# Reading a nanobody interface on a DUF3006 protein

How can a binder cover greasy side chains while satisfying the charges beside them? This site on a DUF3006 domain-containing protein from Bacillota poses that problem, mixing exposed hydrophobic strand residues with acidic and basic groups. All structures and binding outcomes here are computed, and none comes from an experiment.

Target: MKDKAVVDRIVDGLHAVLLVGESEEERIVPLARLPEGVREGMWLEVRFDGETLVEAEIDHEETERVKKRIAAKLEALRRRGLKGM

Starting nanobody: QVQLVESGGGLVQAGGSLRLSCAASGSSGKIAWMGWYRQAPGKQREVVATSLIDGVTSYADSVKGRFTISRDNDKNTVDLQMNNLKPEDTADYYCRAYVQNSRGRLNDYWGQGTQVTVSS

Numbering runs sequentially along each chain, without an antibody scheme. Residues belong to the binder unless marked as the target's. Each step is compared with the parent sequence, the best design so far.

## Arg103Gly

Problem: Arg103 in CDR3 has no steady target contact. Identify the impact of Arg103Gly on predicted binding strength.

Solution: Predicted strength is essentially unaffected. Glycine makes no steady contact either, so this side chain seems dispensable. The parent stays.

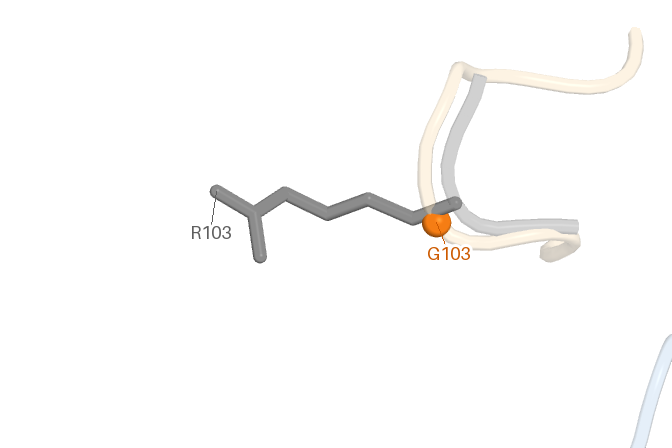
Arg103Gly, with no target residue near enough to draw; close-ups show old side chains in gray, new ones in orange and target residues in blue. Throughout, dashed lines are the polar contacts of just the one model drawn; the text follows the consensus of the predictions, so the two can differ.

## Lys30Arg/Leu52Trp/Gln100Lys

Problem: Lys30 (CDR1) salt-bridges target Glu51, Leu52 (CDR2) rests on target His15, Ile28 and Pro30, and Gln100 (CDR3) hydrogen-bonds to target Glu25 and the Glu26 backbone. What do these swaps do to predicted affinity?

Solution: They lower it and are dropped. Lys100 pairs with target Glu25 but nears target Arg27, a like charge. Trp52 adds target Val29, yet neighbours lose contacts with target His15 and Arg33, possibly through crowding.

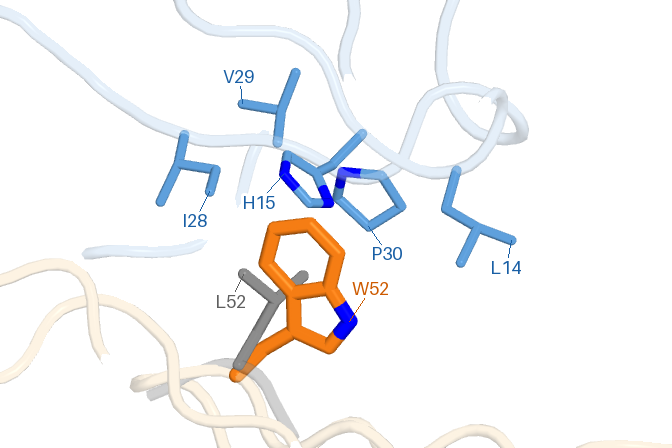
Leu52Trp with target His15, Ile28, Val29 and Pro30.

## Arg105Asn

Problem: Arg105 in CDR3 lies against target Glu26. Is modelled complex formation favoured or disfavoured by Arg105Asn?

Solution: Disfavoured, so the parent stays. Asparagine only grazes target Glu26, probably being too short to cover it.

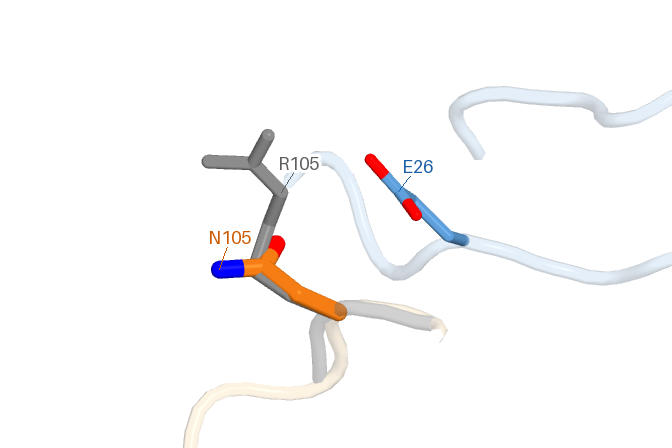
Arg105Asn with target Glu26.

## Ile53Met/Arg105His/Leu106Ile

Problem: Ile53 (CDR2) touches target Glu51, Arg105 touches target Glu26, and Leu106 (CDR3) nestles among target Val17, Glu26 and Ile28. Could these swaps give a tighter predicted hold?

Solution: No, a much looser one, and they are discarded. Met53 keeps its contact, but His105 hardly reaches target Glu26 and Ile106 loses target Val17 and Ile28. Thinner CDR3 packing is a plausible cause.

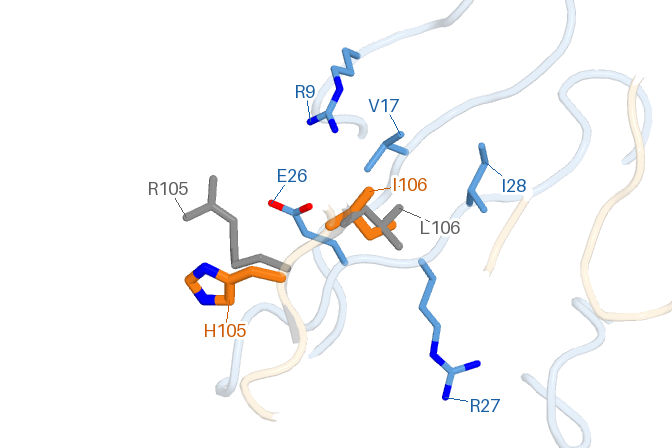
Leu106Ile and Arg105His with target Val17, Glu26 and Ile28.

## Trp33Lys/Ser58Val/Arg103Gly

Problem: Trp33 (CDR1) covers target His15 and Ile28, hydrogen-bonding to the histidine. Ser58 (CDR2) brushes target Leu14 and His15, while Arg103 has no steady partner. Does this trio sacrifice predicted strength?

Solution: No, predicted strength improves, and all three swaps carry forward. Lys33 keeps tryptophan's contacts and adds a salt bridge to target Asp12, while Val58 settles against target Leu14. Either may help, despite contacts lost elsewhere with target Ile28 and Arg33; Arg103Gly alone is neutral.

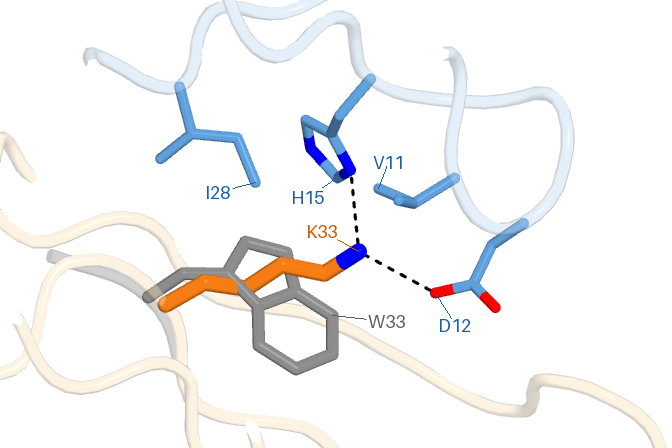
Trp33Lys with target Val11, Asp12, His15 and Ile28.

## Ile53Phe/Tyr98Arg/Gln100Thr

Problem: Ile53 touches target Glu51, Tyr98 (CDR3) covers target Val11, and Gln100 bonds to the target Glu26 backbone. Tell me whether this variant gains or loses predicted affinity.

Solution: It loses heavily and is dropped. No reliable pose emerges, so new contacts are unknown. Placing a charge by the hydrophobic target Val11 may contribute.

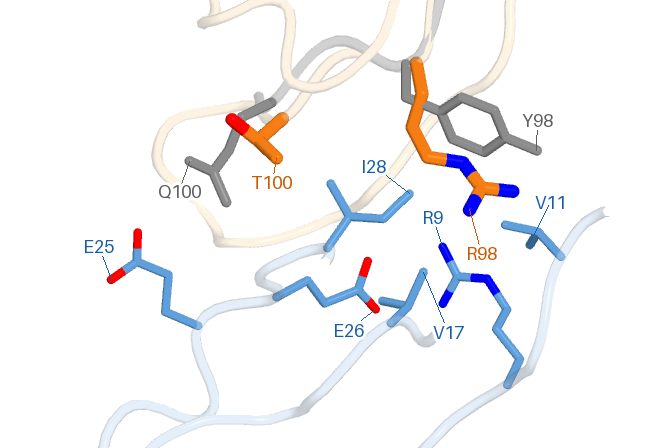
Tyr98Arg and Gln100Thr, overlaid on the parent's pose, with target Val11, Glu25 and Glu26.

## Lys30Val/Leu52Ser/Ile53Phe

Problem: Lys30 pairs with target Glu51 near target Arg27, Ile53 also touches that glutamate, and Leu52 covers target His15, Val29 and Pro30. Identify the impact of these swaps on predicted strength.

Solution: Predicted strength decreases sharply, and the parent stays. The pose is uncertain, but valine cannot form a salt bridge and serine offers little hydrophobic surface, so both are suspects, as is the bulkier Phe53.

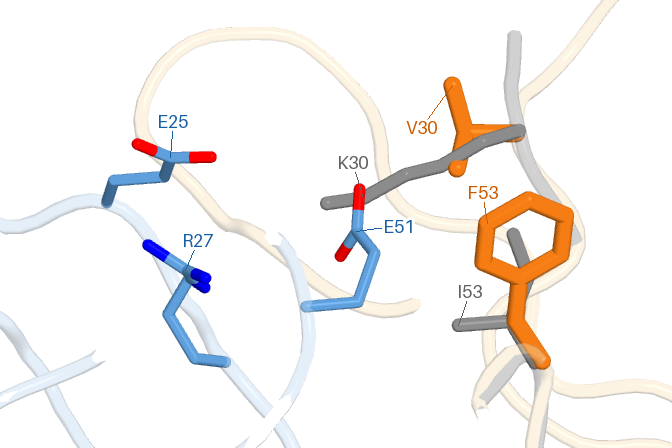
Lys30Val and Ile53Phe, overlaid on the parent's pose, with target Glu25, Arg27 and Glu51.

## Asn101Tyr

Problem: Asn101 in CDR3 has no lasting target contact. What does Asn101Tyr do to predicted affinity?

Solution: It lowers it greatly and is dropped. Tyrosine finds no partner, and Tyr98 loses target Val11. The contacts hardly explain so large a fall; the loop's shape may change.

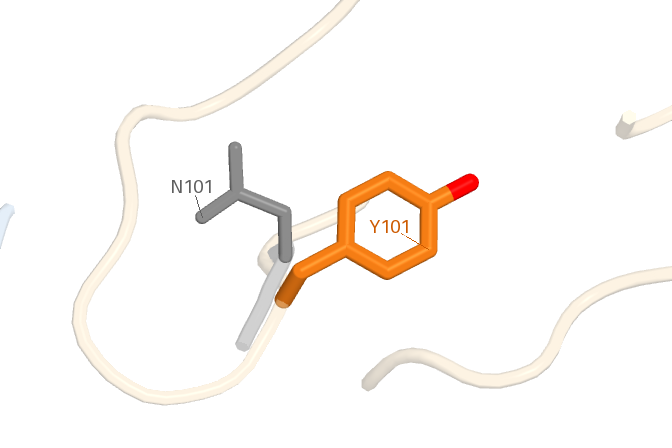
Asn101Tyr, with no target residue near enough to draw.

## Lys30Arg/Lys33Leu/Arg105Trp

Problem: Lys30 and Lys33 salt-bridge target Glu51 and Asp12 respectively, and Arg105 leans on target Glu26. Is modelled complex formation favoured or disfavoured by these swaps?

Solution: Neither, so the parent stays. Arg30 keeps its bridge and Trp105 its packing. Leu33 covers target His15 and Ile28 without polar bonds, while Thr50 gains a hydrogen bond to that histidine. The bridge from position 33 appears replaceable.

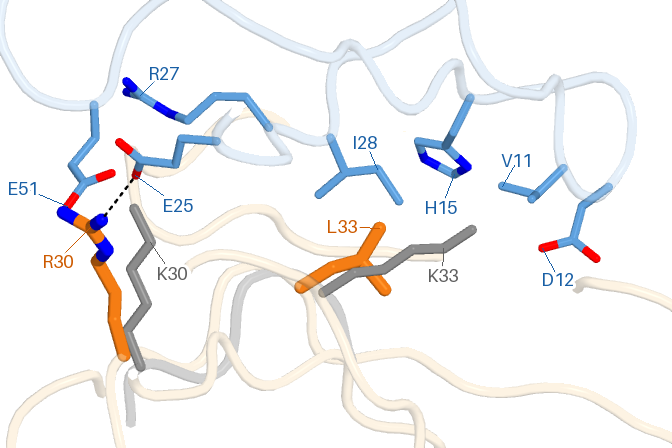
Lys33Leu and Lys30Arg with target Asp12, His15, Ile28 and Glu51.

## Asp54Tyr/Gln100Lys/Leu106Asp

Problem: Asp54 (CDR2) hydrogen-bonds to target Thr52, Gln100 bonds to the target Glu26 backbone, and Leu106 covers target Val17, Glu26 and Ile28. Could these swaps tighten the predicted hold?

Solution: No, it is far looser, and the parent stays. No dependable pose forms. Aspartate at 106 would bring a negative charge to greasy residues and a glutamate, a likely but unisolated penalty.

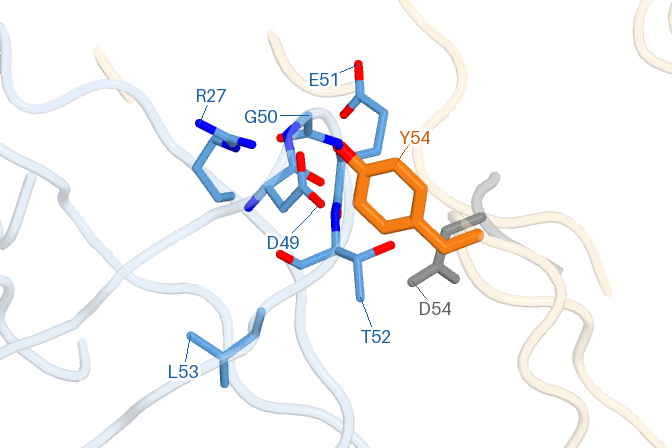
Asp54Tyr, overlaid on the parent's pose, with target Glu51, Thr52 and Leu53.

## Val56Asp

Problem: Val56 in CDR2 sits on target Pro30. Does Val56Asp sacrifice predicted strength?

Solution: No, predicted strength improves, and this becomes the parent sequence. Aspartate keeps the proline contact and salt-bridges target Arg33, which probably outweighs Thr50 losing its packing on target His15.

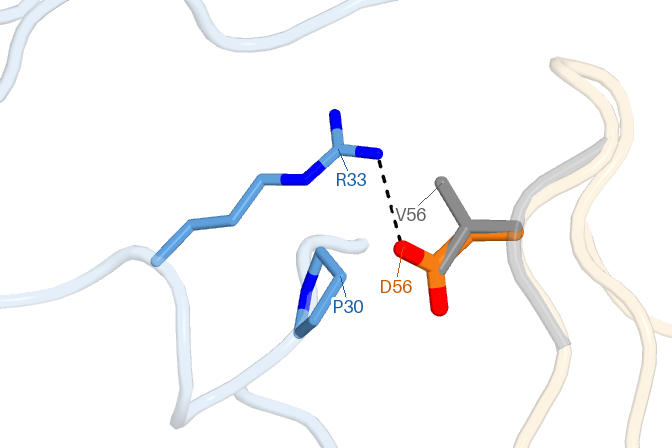
Val56Asp with target Pro30 and Arg33.

## Lys33Leu/Val58Asp/Tyr98Ile

Problem: Lys33 engages target Asp12, His15 and Ile28, Val58 touches target Leu14, and Tyr98 covers target Val11. Tell me whether this variant gains or loses predicted affinity.

Solution: Neither, and the parent stays. Leu33 keeps only target His15, Asp58 still meets target Leu14, and Ile98 merely skims target Ile28. Regained contacts, Thr50 with target His15 and Gln100 with target Glu25, may compensate.

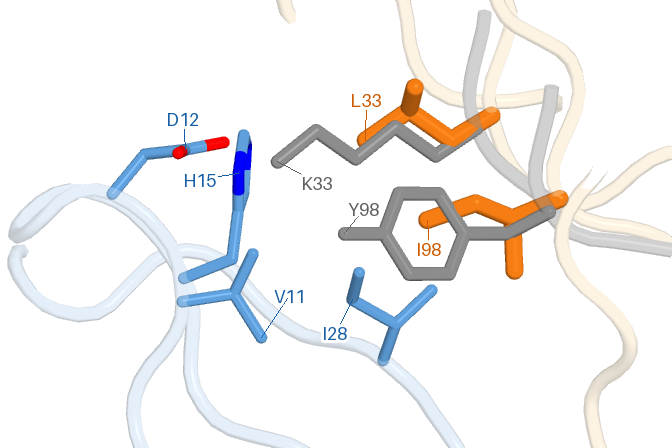
Lys33Leu and Tyr98Ile with target Val11, Asp12, His15 and Ile28.

## Lys33Tyr/Asp54Asn/Asp56Trp

Problem: Lys33 salt-bridges target Asp12, while Asp54 and Asp56 both pair with target Arg33. Identify the impact of these swaps on predicted strength.

Solution: Predicted strength increases, and all three carry forward. The three salt bridges vanish, but Trp56 spreads across target Pro30, Arg33, Thr52 and Leu53. Tyr33 covers target His15 and Ile28, and Asn54 retains the hydrogen bond to target Thr52. Broader packing probably outweighs the lost charges, though no swap is isolated.

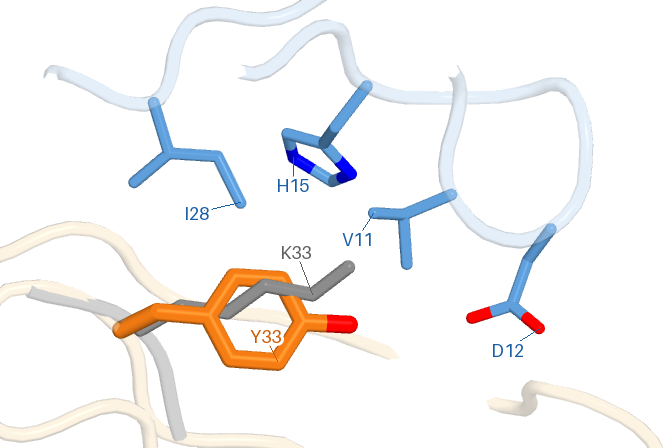
Lys33Tyr with target Val11, Asp12, His15 and Ile28.

## Lys30Arg/Trp56Tyr/Tyr98Val

Problem: Lys30 pairs with target Glu51, Trp56 spans target Pro30, Arg33, Thr52 and Leu53, and Tyr98 covers target Val11 and Ile28. What do these swaps do to predicted affinity?

Solution: They lower it steeply and are discarded. Arg30 keeps the bridge, but Tyr56 misses target Thr52 and Leu53, and Val98 has no steady contact. Shrinking two packing surfaces together is the likely cost.

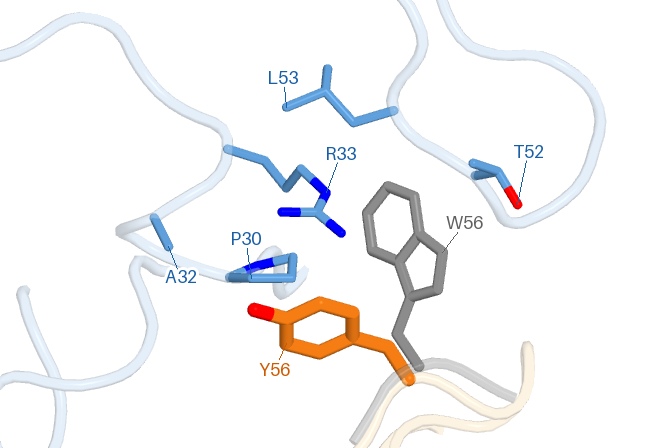
Trp56Tyr with target Pro30, Arg33, Thr52 and Leu53.

## Leu52Val

Problem: Leu52 fits against target His15, Ile28 and Pro30. Is modelled complex formation favoured or disfavoured by Leu52Val?

Solution: Disfavoured, so the parent stays. Valine scarcely reaches those three residues, and Asn54 loses its hydrogen bond to target Thr52. Being hydrophobic seems insufficient without leucine's length.

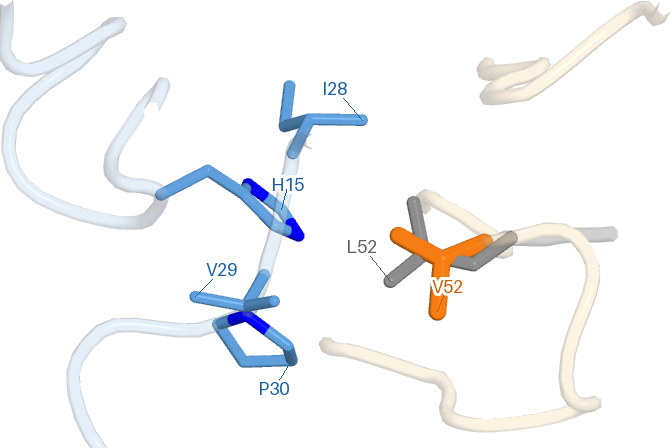
Leu52Val with target His15, Ile28 and Pro30.

## Leu52Trp/Asn54Lys/Val58Met

Problem: Leu52 contacts target His15, Ile28 and Pro30, Asn54 bonds to target Thr52, and Val58 touches target Leu14, His15 and Pro30. Could these swaps give a tighter predicted hold?

Solution: No, a much looser one, and they are dropped. Trp52 again adds target Val29, but Lys54 lacks the hydrogen bond, Met58 keeps only target Leu14, and Trp56 loses target Thr52. Three larger side chains may overcrowd CDR2.

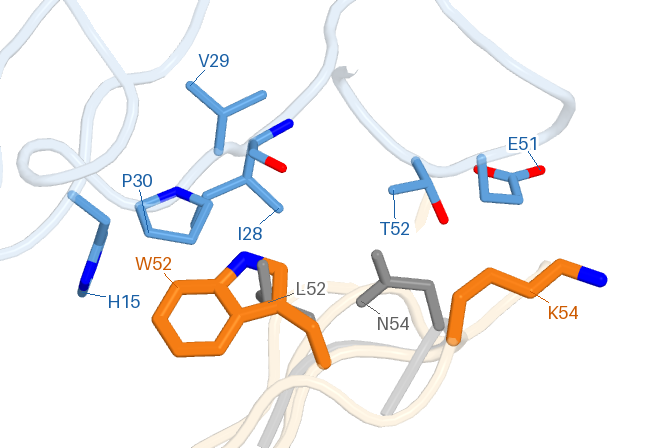
Leu52Trp and Asn54Lys with target His15, Ile28, Pro30, Glu51 and Thr52.

## What this target wants

The best design carries Trp33Tyr/Asp54Asn/Val56Trp/Ser58Val/Arg103Gly. It is predicted to bind far better than the starting nanobody, with a confidently modelled interface.

Final sequence: QVQLVESGGGLVQAGGSLRLSCAASGSSGKIAYMGWYRQAPGKQREVVATSLINGWTVYADSVKGRFTISRDNDKNTVDLQMNNLKPEDTADYYCRAYVQNSGGRLNDYWGQGTQVTVSS

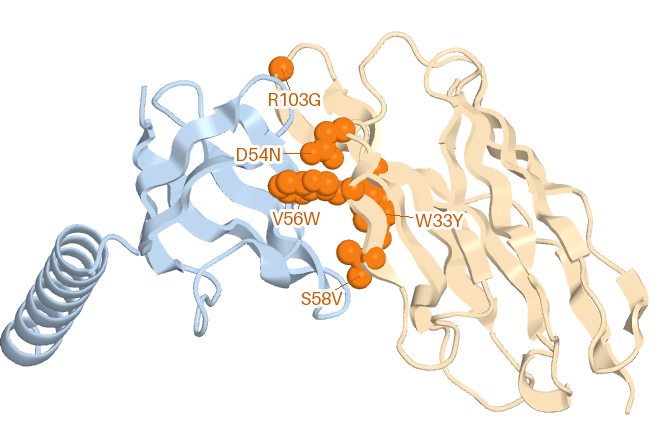
The final complex, with the target pale blue, the binder pale orange and side chains that differ from the start as orange spheres.

The predictions favour well-fitted packing around target His15, Ile28 and Pro30: leucine at 52, valine at 58 and a sizeable side chain at 33, where tyrosine serves in the best design. At 56, aspartate beats valine, apparently by reaching target Arg33, while tryptophan covers that arginine and its neighbours. In CDR3, they favour Leu106 over target Val17 and Ile28 and a large residue at 105 against target Glu26. Tyr98 covers target Val11, though one variant tolerates isoleucine there.

Polar contacts complete the modelled interface: a positive residue at 30 for target Glu51, a small hydrogen-bonding residue at 54 for target Thr52, Tyr37 and Arg96 for target Asp12, and Gln100, Gly104 and Leu106 hydrogen-bonding with target Glu26.

The predictions discourage shortening 52 or 105 and placing tyrosine at 101, despite that position's lack of contacts. Less certainly, since these swaps come only in groups, they argue against tryptophan at 52, phenylalanine at 53 and charge at 98 or 106.